The target is a surface-adhesin protein E-like domain-containing protein from Cyanophyceae. Its binding site lies mostly on beta strands, where aromatic and aliphatic side chains mix with charged ones, and extends onto nearby loops and helical segments. The binder is a nanobody, numbered sequentially along its chain rather than by an antibody scheme. Every structure and outcome here comes from prediction, and none has been measured.

Target sequence: MKKFLQLLTISCLLSVAPAARAVEWVQVVVNQVGDKFFVDRDTLDPKGNGDIVWFWEHREFLQPNNAFLEEDIGQPLYAVTVYRSVDCTNYSERQRQIIAYDREKRVIRRFNYGDTGRLYRPMNGSSSAQVLEYVCKQVSQ

Starting nanobody, the first lead: QVQLVESGGGLVQAGGSLRLSCAASGFTFGHHPMYWYRQAPGKEREWVAAIITIFGSTEYADSVKGRFTISRDNAKNTVYLQMNSLKPEDTAVYYCYVFVRRDYWGQGTQVTVSA

Co-folded model of the target and the binder:
Amino acid sequence: MKKFLQLLTISCLLSVAPAARAVEWVQVVVNQVGDKFFVDRDTLDPKGNGDIVWFWEHREFLQPNNAFLEEDIGQPLYAVTVYRSVDCTNYSERQRQIIAYDREKRVIRRFNYGDTGRLYRPMNGSSSAQVLEYVCKQVSQ
Amino acid sequence: QVQLVESGGGLVQAGGSLRLSCAASGFTFGHHPMYWYRQAPGKEREWVAAIITIFGSTEYADSVKGRFTISRDNAKNTVYLQMNSLKPEDTAVYYCYVFVRRDYWGQGTQVTVSA
């Protein structure tokens, strides 16, 4: 006499929850000295009249680049993650926060400039300008 | 529209543990660094822990290193602070913080560690 207890096919959570999204850093440019420039595309945040874009950038320096910071951090600077805003009408930008890293990818220091960050305009053709061009193109002007 | 809501504070004996939660909304969760700060009575607000968006990096103030752990659950839009081996000196209001175009702070949750 064969009566298998019919186990309900578990609808084992077949609508499996989507995998947690990892942050995707897009490499935009490598400069002449081998520094790499990345953008987190998912943080592109157009505001104001639609012309101001806030975003996260990450830079990896092939050689230490302490000149990136105005402050003396007492050790070699190998990378930064920078929260920036750009005016896509004139390509002026402001650094809002900076996270500084050592060779072993540990945080050295964090800087919160907010609205007091220096406003400047990178030189045409520079790697900084290419990052801004990428960002402004992505939000479709 | 960015909101941060802390919970999980309370009264605990020295040597005990608590887990704080910070439920976050109104921004691309997981794509901005997030922080815990605390403020004891009569003291300046001080940084406690950070969770960074690259390298899986976490950072801790020296006073809590080895005892506290910050973590993130992207499915729940929640940042945690696991606090172990609690000391009376850890008594403070604990705040969740994020910068998304400007500073956002939660209202805070009280942690009280009795001797």

What happens with threonine in place of the nanobody's Val100, a CDR3 residue that only grazes the target's Tyr83?

Result: The mutation is predicted to weaken binding greatly. Thr100 makes a backbone hydrogen bond to Tyr83, but the nanobody's Arg101 loses its own backbone bond to that residue, along with its packing against the target's Asp45. The exchange seems to unsettle a valuable anchor.

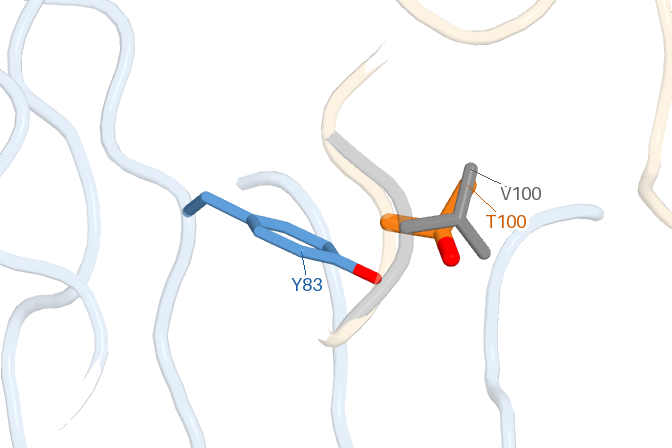
Threonine in place of Val100 near Tyr83, with the old side chain gray, the new one orange and target residues blue. Each close-up shows one of several predicted models, with close polar atoms joined by dashes; the text follows the consensus of the predictions, so the two can differ.

What about tryptophan in place of both His31 and Ser57, glutamine in place of Phe99 and lysine in place of Arg101? His31 hydrogen-bonds to the target's Asp40, Ser57 skims its Tyr101 and Lys105, Phe99 rests on its Tyr83, Gln97 and Gly114, and Arg101 forms a salt bridge with its Asp45.

Result: Predicted binding is far weaker, and no reliable bound structure emerges. The blame cannot be assigned to any one mutation.

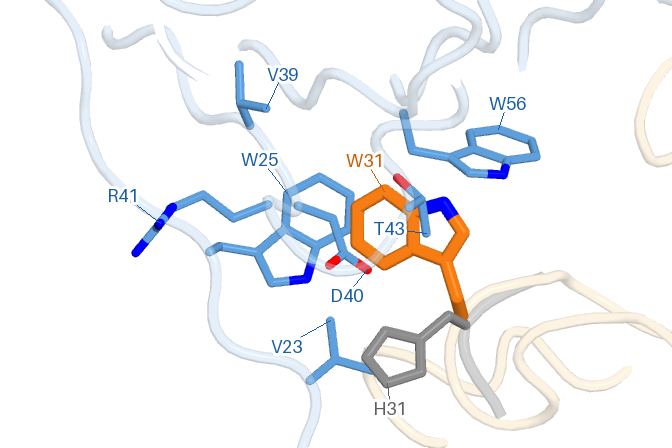
Tryptophan in place of His31, overlaid on the lead's pose near the target's Val23, Asp40 and Thr43.

How does the nanobody fare with tyrosine in place of Ala50, phenylalanine in place of Tyr97, leucine in place of Val100 and serine in place of Arg101? Ala50 brushes the target's Arg110 and Tyr97 hydrogen-bonds to its Asn112, while Val100 and Arg101 adjoin its Tyr83.

Result: This mutant is also predicted to weaken binding sharply, and its placement is uncertain. Serine cannot replace the arginine's salt bridge, though the other mutations may matter too.

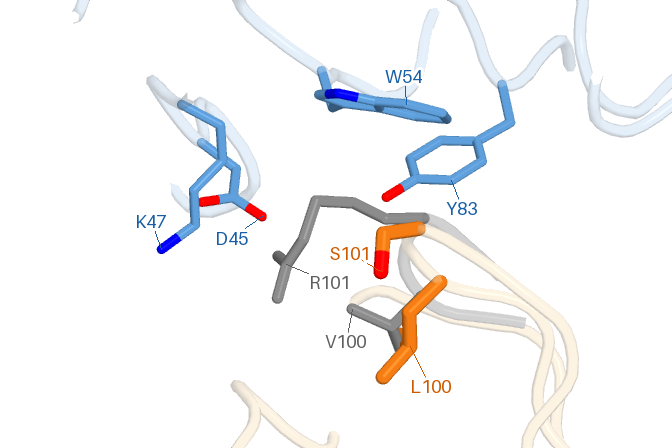
Serine in place of Arg101 and leucine in place of Val100, overlaid on the lead's pose near the target's Asp45, Lys47, Trp54 and Tyr83.

What does tryptophan do in place of Phe99, the CDR3 ring lying against the target's Tyr83, Gln97 and Gly114?

Result: It is predicted to weaken binding considerably. Trp99 keeps those contacts and adds the target's Trp54 and Arg96. However, the nanobody's Pro33 loses its contact with the target's Ile99, and its Tyr97 and Arg101 lose hydrogen bonds to Asn112 and Tyr83, respectively. The larger ring probably displaces its neighbours.

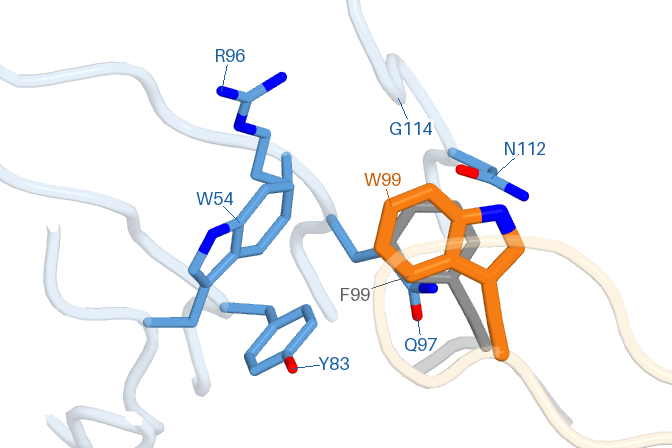
Tryptophan in place of Phe99 among the target's Trp54, Tyr83, Arg96 and Gln97.

What follows from alanine in place of Thr28, serine in place of Gly30, arginine in place of His31 and histidine in place of Phe55? The first three, in CDR1, border the target's Val23, Asp42 and Thr43, while Phe55 in CDR2 sits against its His58, Tyr101 and Lys105.

Result: Modelled binding falls steeply. With no dependable complex to inspect, the cause stays open.

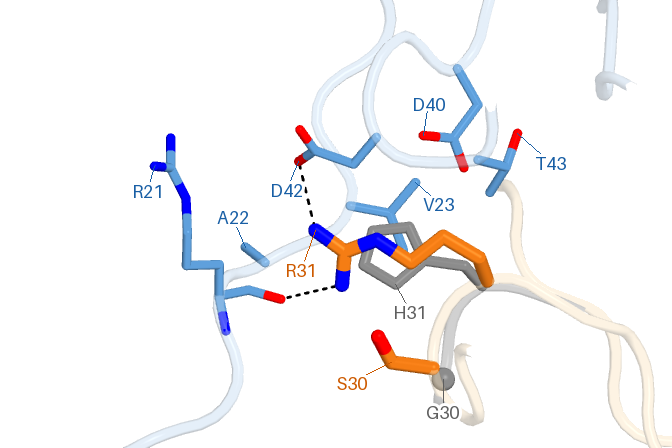
Arginine in place of His31 and serine in place of Gly30 near the target's Val23, Asp40, Asp42 and Thr43.

How about leucine alone in place of Gly30, which has only faint contact with the target's Val23?

Result: Binding is predicted to weaken greatly, with no trustworthy pose. The contacts do not explain this, but glycine may permit a CDR1 backbone shape that leucine resists.

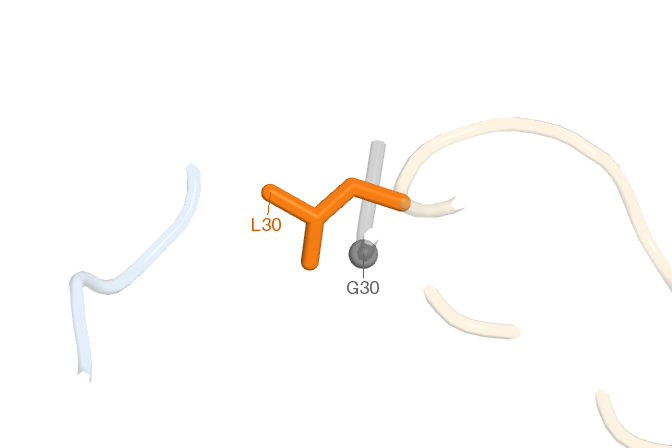
Leucine in place of Gly30, with no target residue close enough to be drawn.

What is the effect of glycine in place of Tyr35, which lies against the target's Arg110?

Result: The prediction is for much weaker binding and gives no clear docking position. Aromatic rings pair well with arginine's flat, charged end, so losing this one plausibly removes important support.

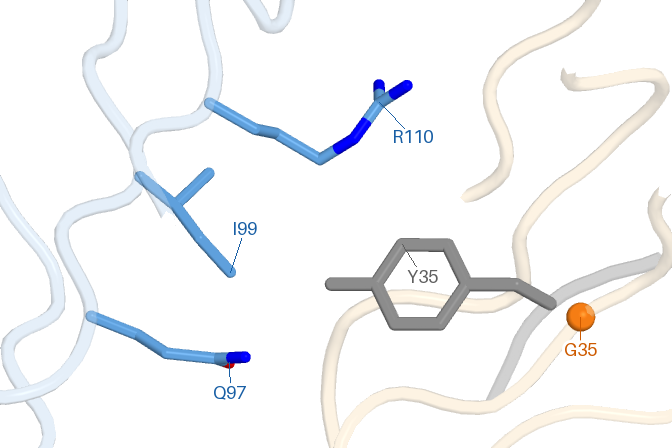
Glycine in place of Tyr35, overlaid on the lead's pose near the target's Gln97, Ile99 and Arg110.

What if tyrosine stands in place of Pro33, which nestles against the target's Trp56 and Ile99?

Result: This is predicted to weaken binding severely, leaving no credible complex. Tyrosine may be too large for the space, and it lacks proline's backbone rigidity.

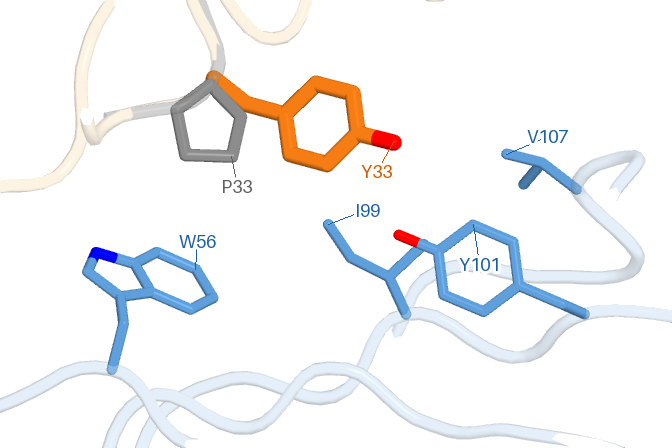
Tyrosine in place of Pro33, overlaid on the lead's pose near the target's Trp56 and Ile99.

What comes of valine in place of Ile54, tyrosine in place of Phe55, alanine in place of Ser57 and isoleucine in place of Tyr97? The three CDR2 residues lie along the target's Trp25, His58, Tyr101 and Lys105, and Tyr97 hydrogen-bonds to its Asn112.

Result: The combination is predicted to strengthen binding, and this mutant becomes the current lead. Tyr55 keeps the ring's packing and adds hydrogen bonds to the target's His58 and Glu60. Val54 gives up the target's Tyr101, which the nanobody's Ile52 now reaches. Ala57 remains peripheral, and Ile97 has no lasting contact. The new bonds may help, but this mutant alone cannot show that.

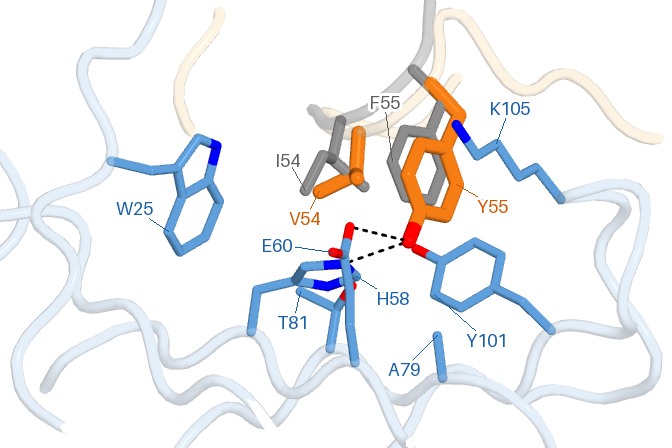
Tyrosine in place of Phe55 and valine in place of Ile54 beside the target's Trp25, His58, Glu60 and Tyr101.

What happens with phenylalanine in place of Tyr55, the residue hydrogen-bonded to the target's His58 and Glu60?

Result: The reversal is predicted to weaken binding, so Tyr55 stays. Phenylalanine still contacts the target's His58, Tyr101 and Lys105, but both hydrogen bonds vanish. Since only a hydroxyl differs, those bonds are the likely source of tyrosine's advantage.

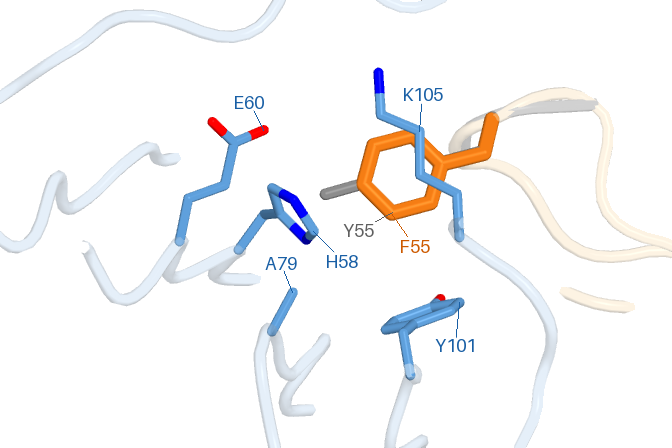
Phenylalanine in place of Tyr55 near the target's His58, Glu60, Tyr101 and Lys105.

How does the current lead respond to methionine in place of Tyr35, arginine in place of Ile52, valine in place of Ala57 and lysine in place of Arg101? On the target, Tyr35 meets Arg110, Ile52 covers Ile99 and Tyr101, Ala57 skims Lys105 and Val107, and Arg101 pairs with Asp45.

Result: Expected binding drops a long way, and the pose is unresolved. A charge on the hydrophobic patch is one suspect among these mutations.

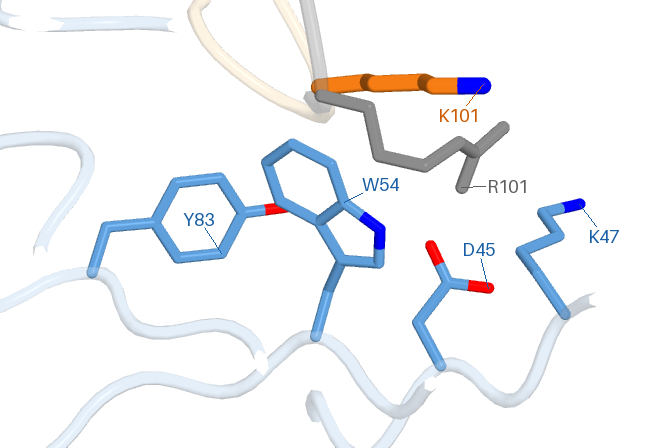
Lysine in place of Arg101, overlaid on the lead's pose near the target's Asp45, Lys47 and Trp54.

What about phenylalanine in place of Ile52, which leans on the target's Ile99 and Tyr101?

Result: The mutation is predicted to strengthen binding and is carried into the current lead. Phe52 keeps the target's Ile99 and reaches its Val107 and Arg110, while the nanobody's Val54 picks up the contact with Tyr101. The broad ring probably covers this largely nonpolar patch more fully.

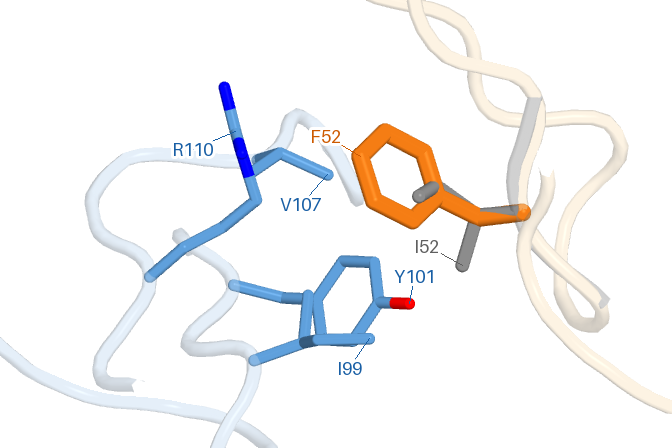
Phenylalanine in place of Ile52 among the target's Ile99, Tyr101, Val107 and Arg110.

What follows from glutamine in place of both Tyr55 and Phe99, leucine in place of Glu59 and tryptophan in place of Val100? Tyr55 bonds to the target's His58 and Glu60, Phe99 rests on its Tyr83 and Gln97, Glu59 now forms a salt bridge with its Arg110, and Val100 grazes its Asp45 and Tyr83.

Result: Far weaker binding is predicted, without a convincing pose. The mutant gives up contacting rings and a charge pair together, so their costs cannot be separated.

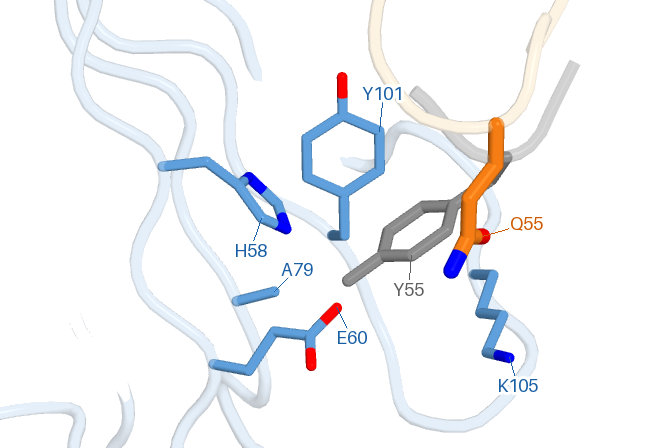
Glutamine in place of Tyr55, overlaid on the lead's pose near the target's His58, Glu60 and Tyr101.

How does aspartate do in place of Tyr55, which also packs against the target's Ala79, Tyr101 and Lys105?

Result: It is predicted to weaken binding greatly, and no firm pose is found. Aspartate lacks the ring and brings negative charge toward the target's Glu60, which probably outweighs any attraction to Lys105.

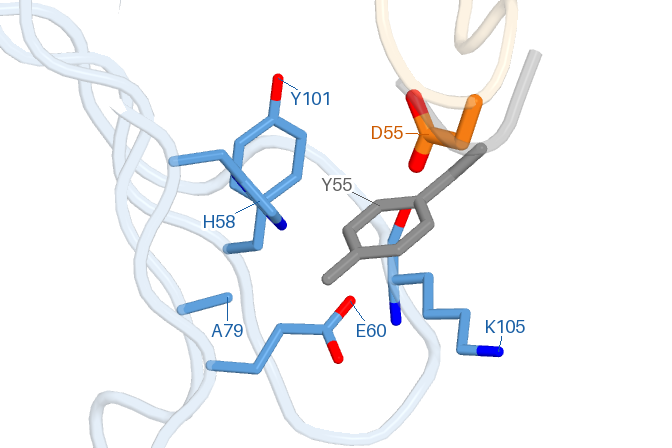
Aspartate in place of Tyr55, overlaid on the lead's pose near the target's His58, Glu60 and Lys105.

What does valine do in place of Phe52, which spans the target's Ile99, Val107 and Arg110?

Result: Predicted binding weakens. Val52 touches the target's Ile99, Tyr101 and Val107 but, like isoleucine, misses Arg110, suggesting that the ring's reach matters.

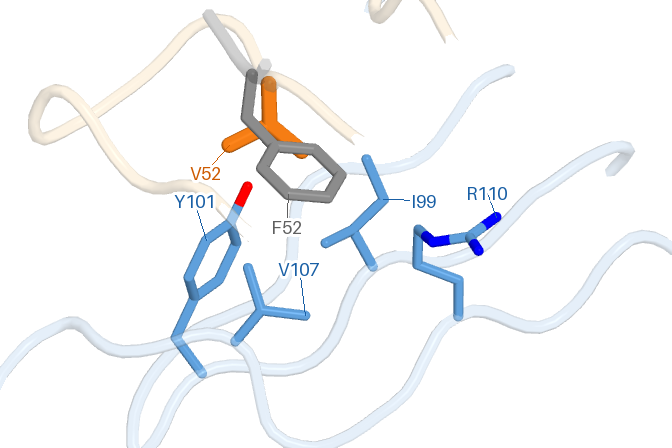
Valine in place of Phe52 near the target's Ile99, Tyr101, Val107 and Arg110.

The best design overall carries Phe52, Val54, Tyr55, Ala57 and Ile97. It has a confidently modelled interface and is predicted to bind far more strongly than the starting nanobody.

Final sequence: QVQLVESGGGLVQAGGSLRLSCAASGFTFGHHPMYWYRQAPGKEREWVAAIFTVYGATEYADSVKGRFTISRDNAKNTVYLQMNSLKPEDTAVYYCIVFVRRDYWGQGTQVTVSA

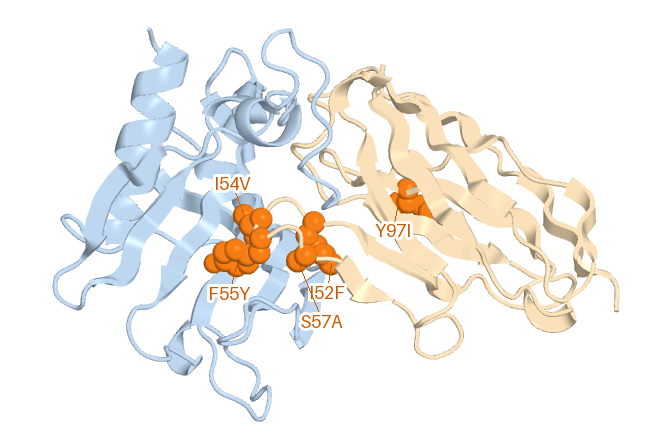
The final complex, with the target pale blue, the nanobody pale orange and side chains that differ from the start as orange spheres.

Against this target, the predictions favor aromatic rings at specific nanobody positions. Position 52 does best with phenylalanine, spanning the target's Ile99, Val107 and Arg110. Position 55 does best with tyrosine, whose ring packs while its hydroxyl reaches the target's His58 and Glu60. The nanobody's Tyr35, Trp47 and Glu59 complete the surroundings of Arg110.

The predictions also favor keeping Gly30, compact Pro33, Phe99 and Val100. The nanobody's His31 and His32 hydrogen-bond to the target's Asp40 and Trp56, and its Arg101 pairs with Asp45, though none was mutated alone. The changes they disfavor are added bulk at 30, 33 or 99, removal of the side chain at 35, threonine at 100, a smaller side chain at 52 and aspartate at 55.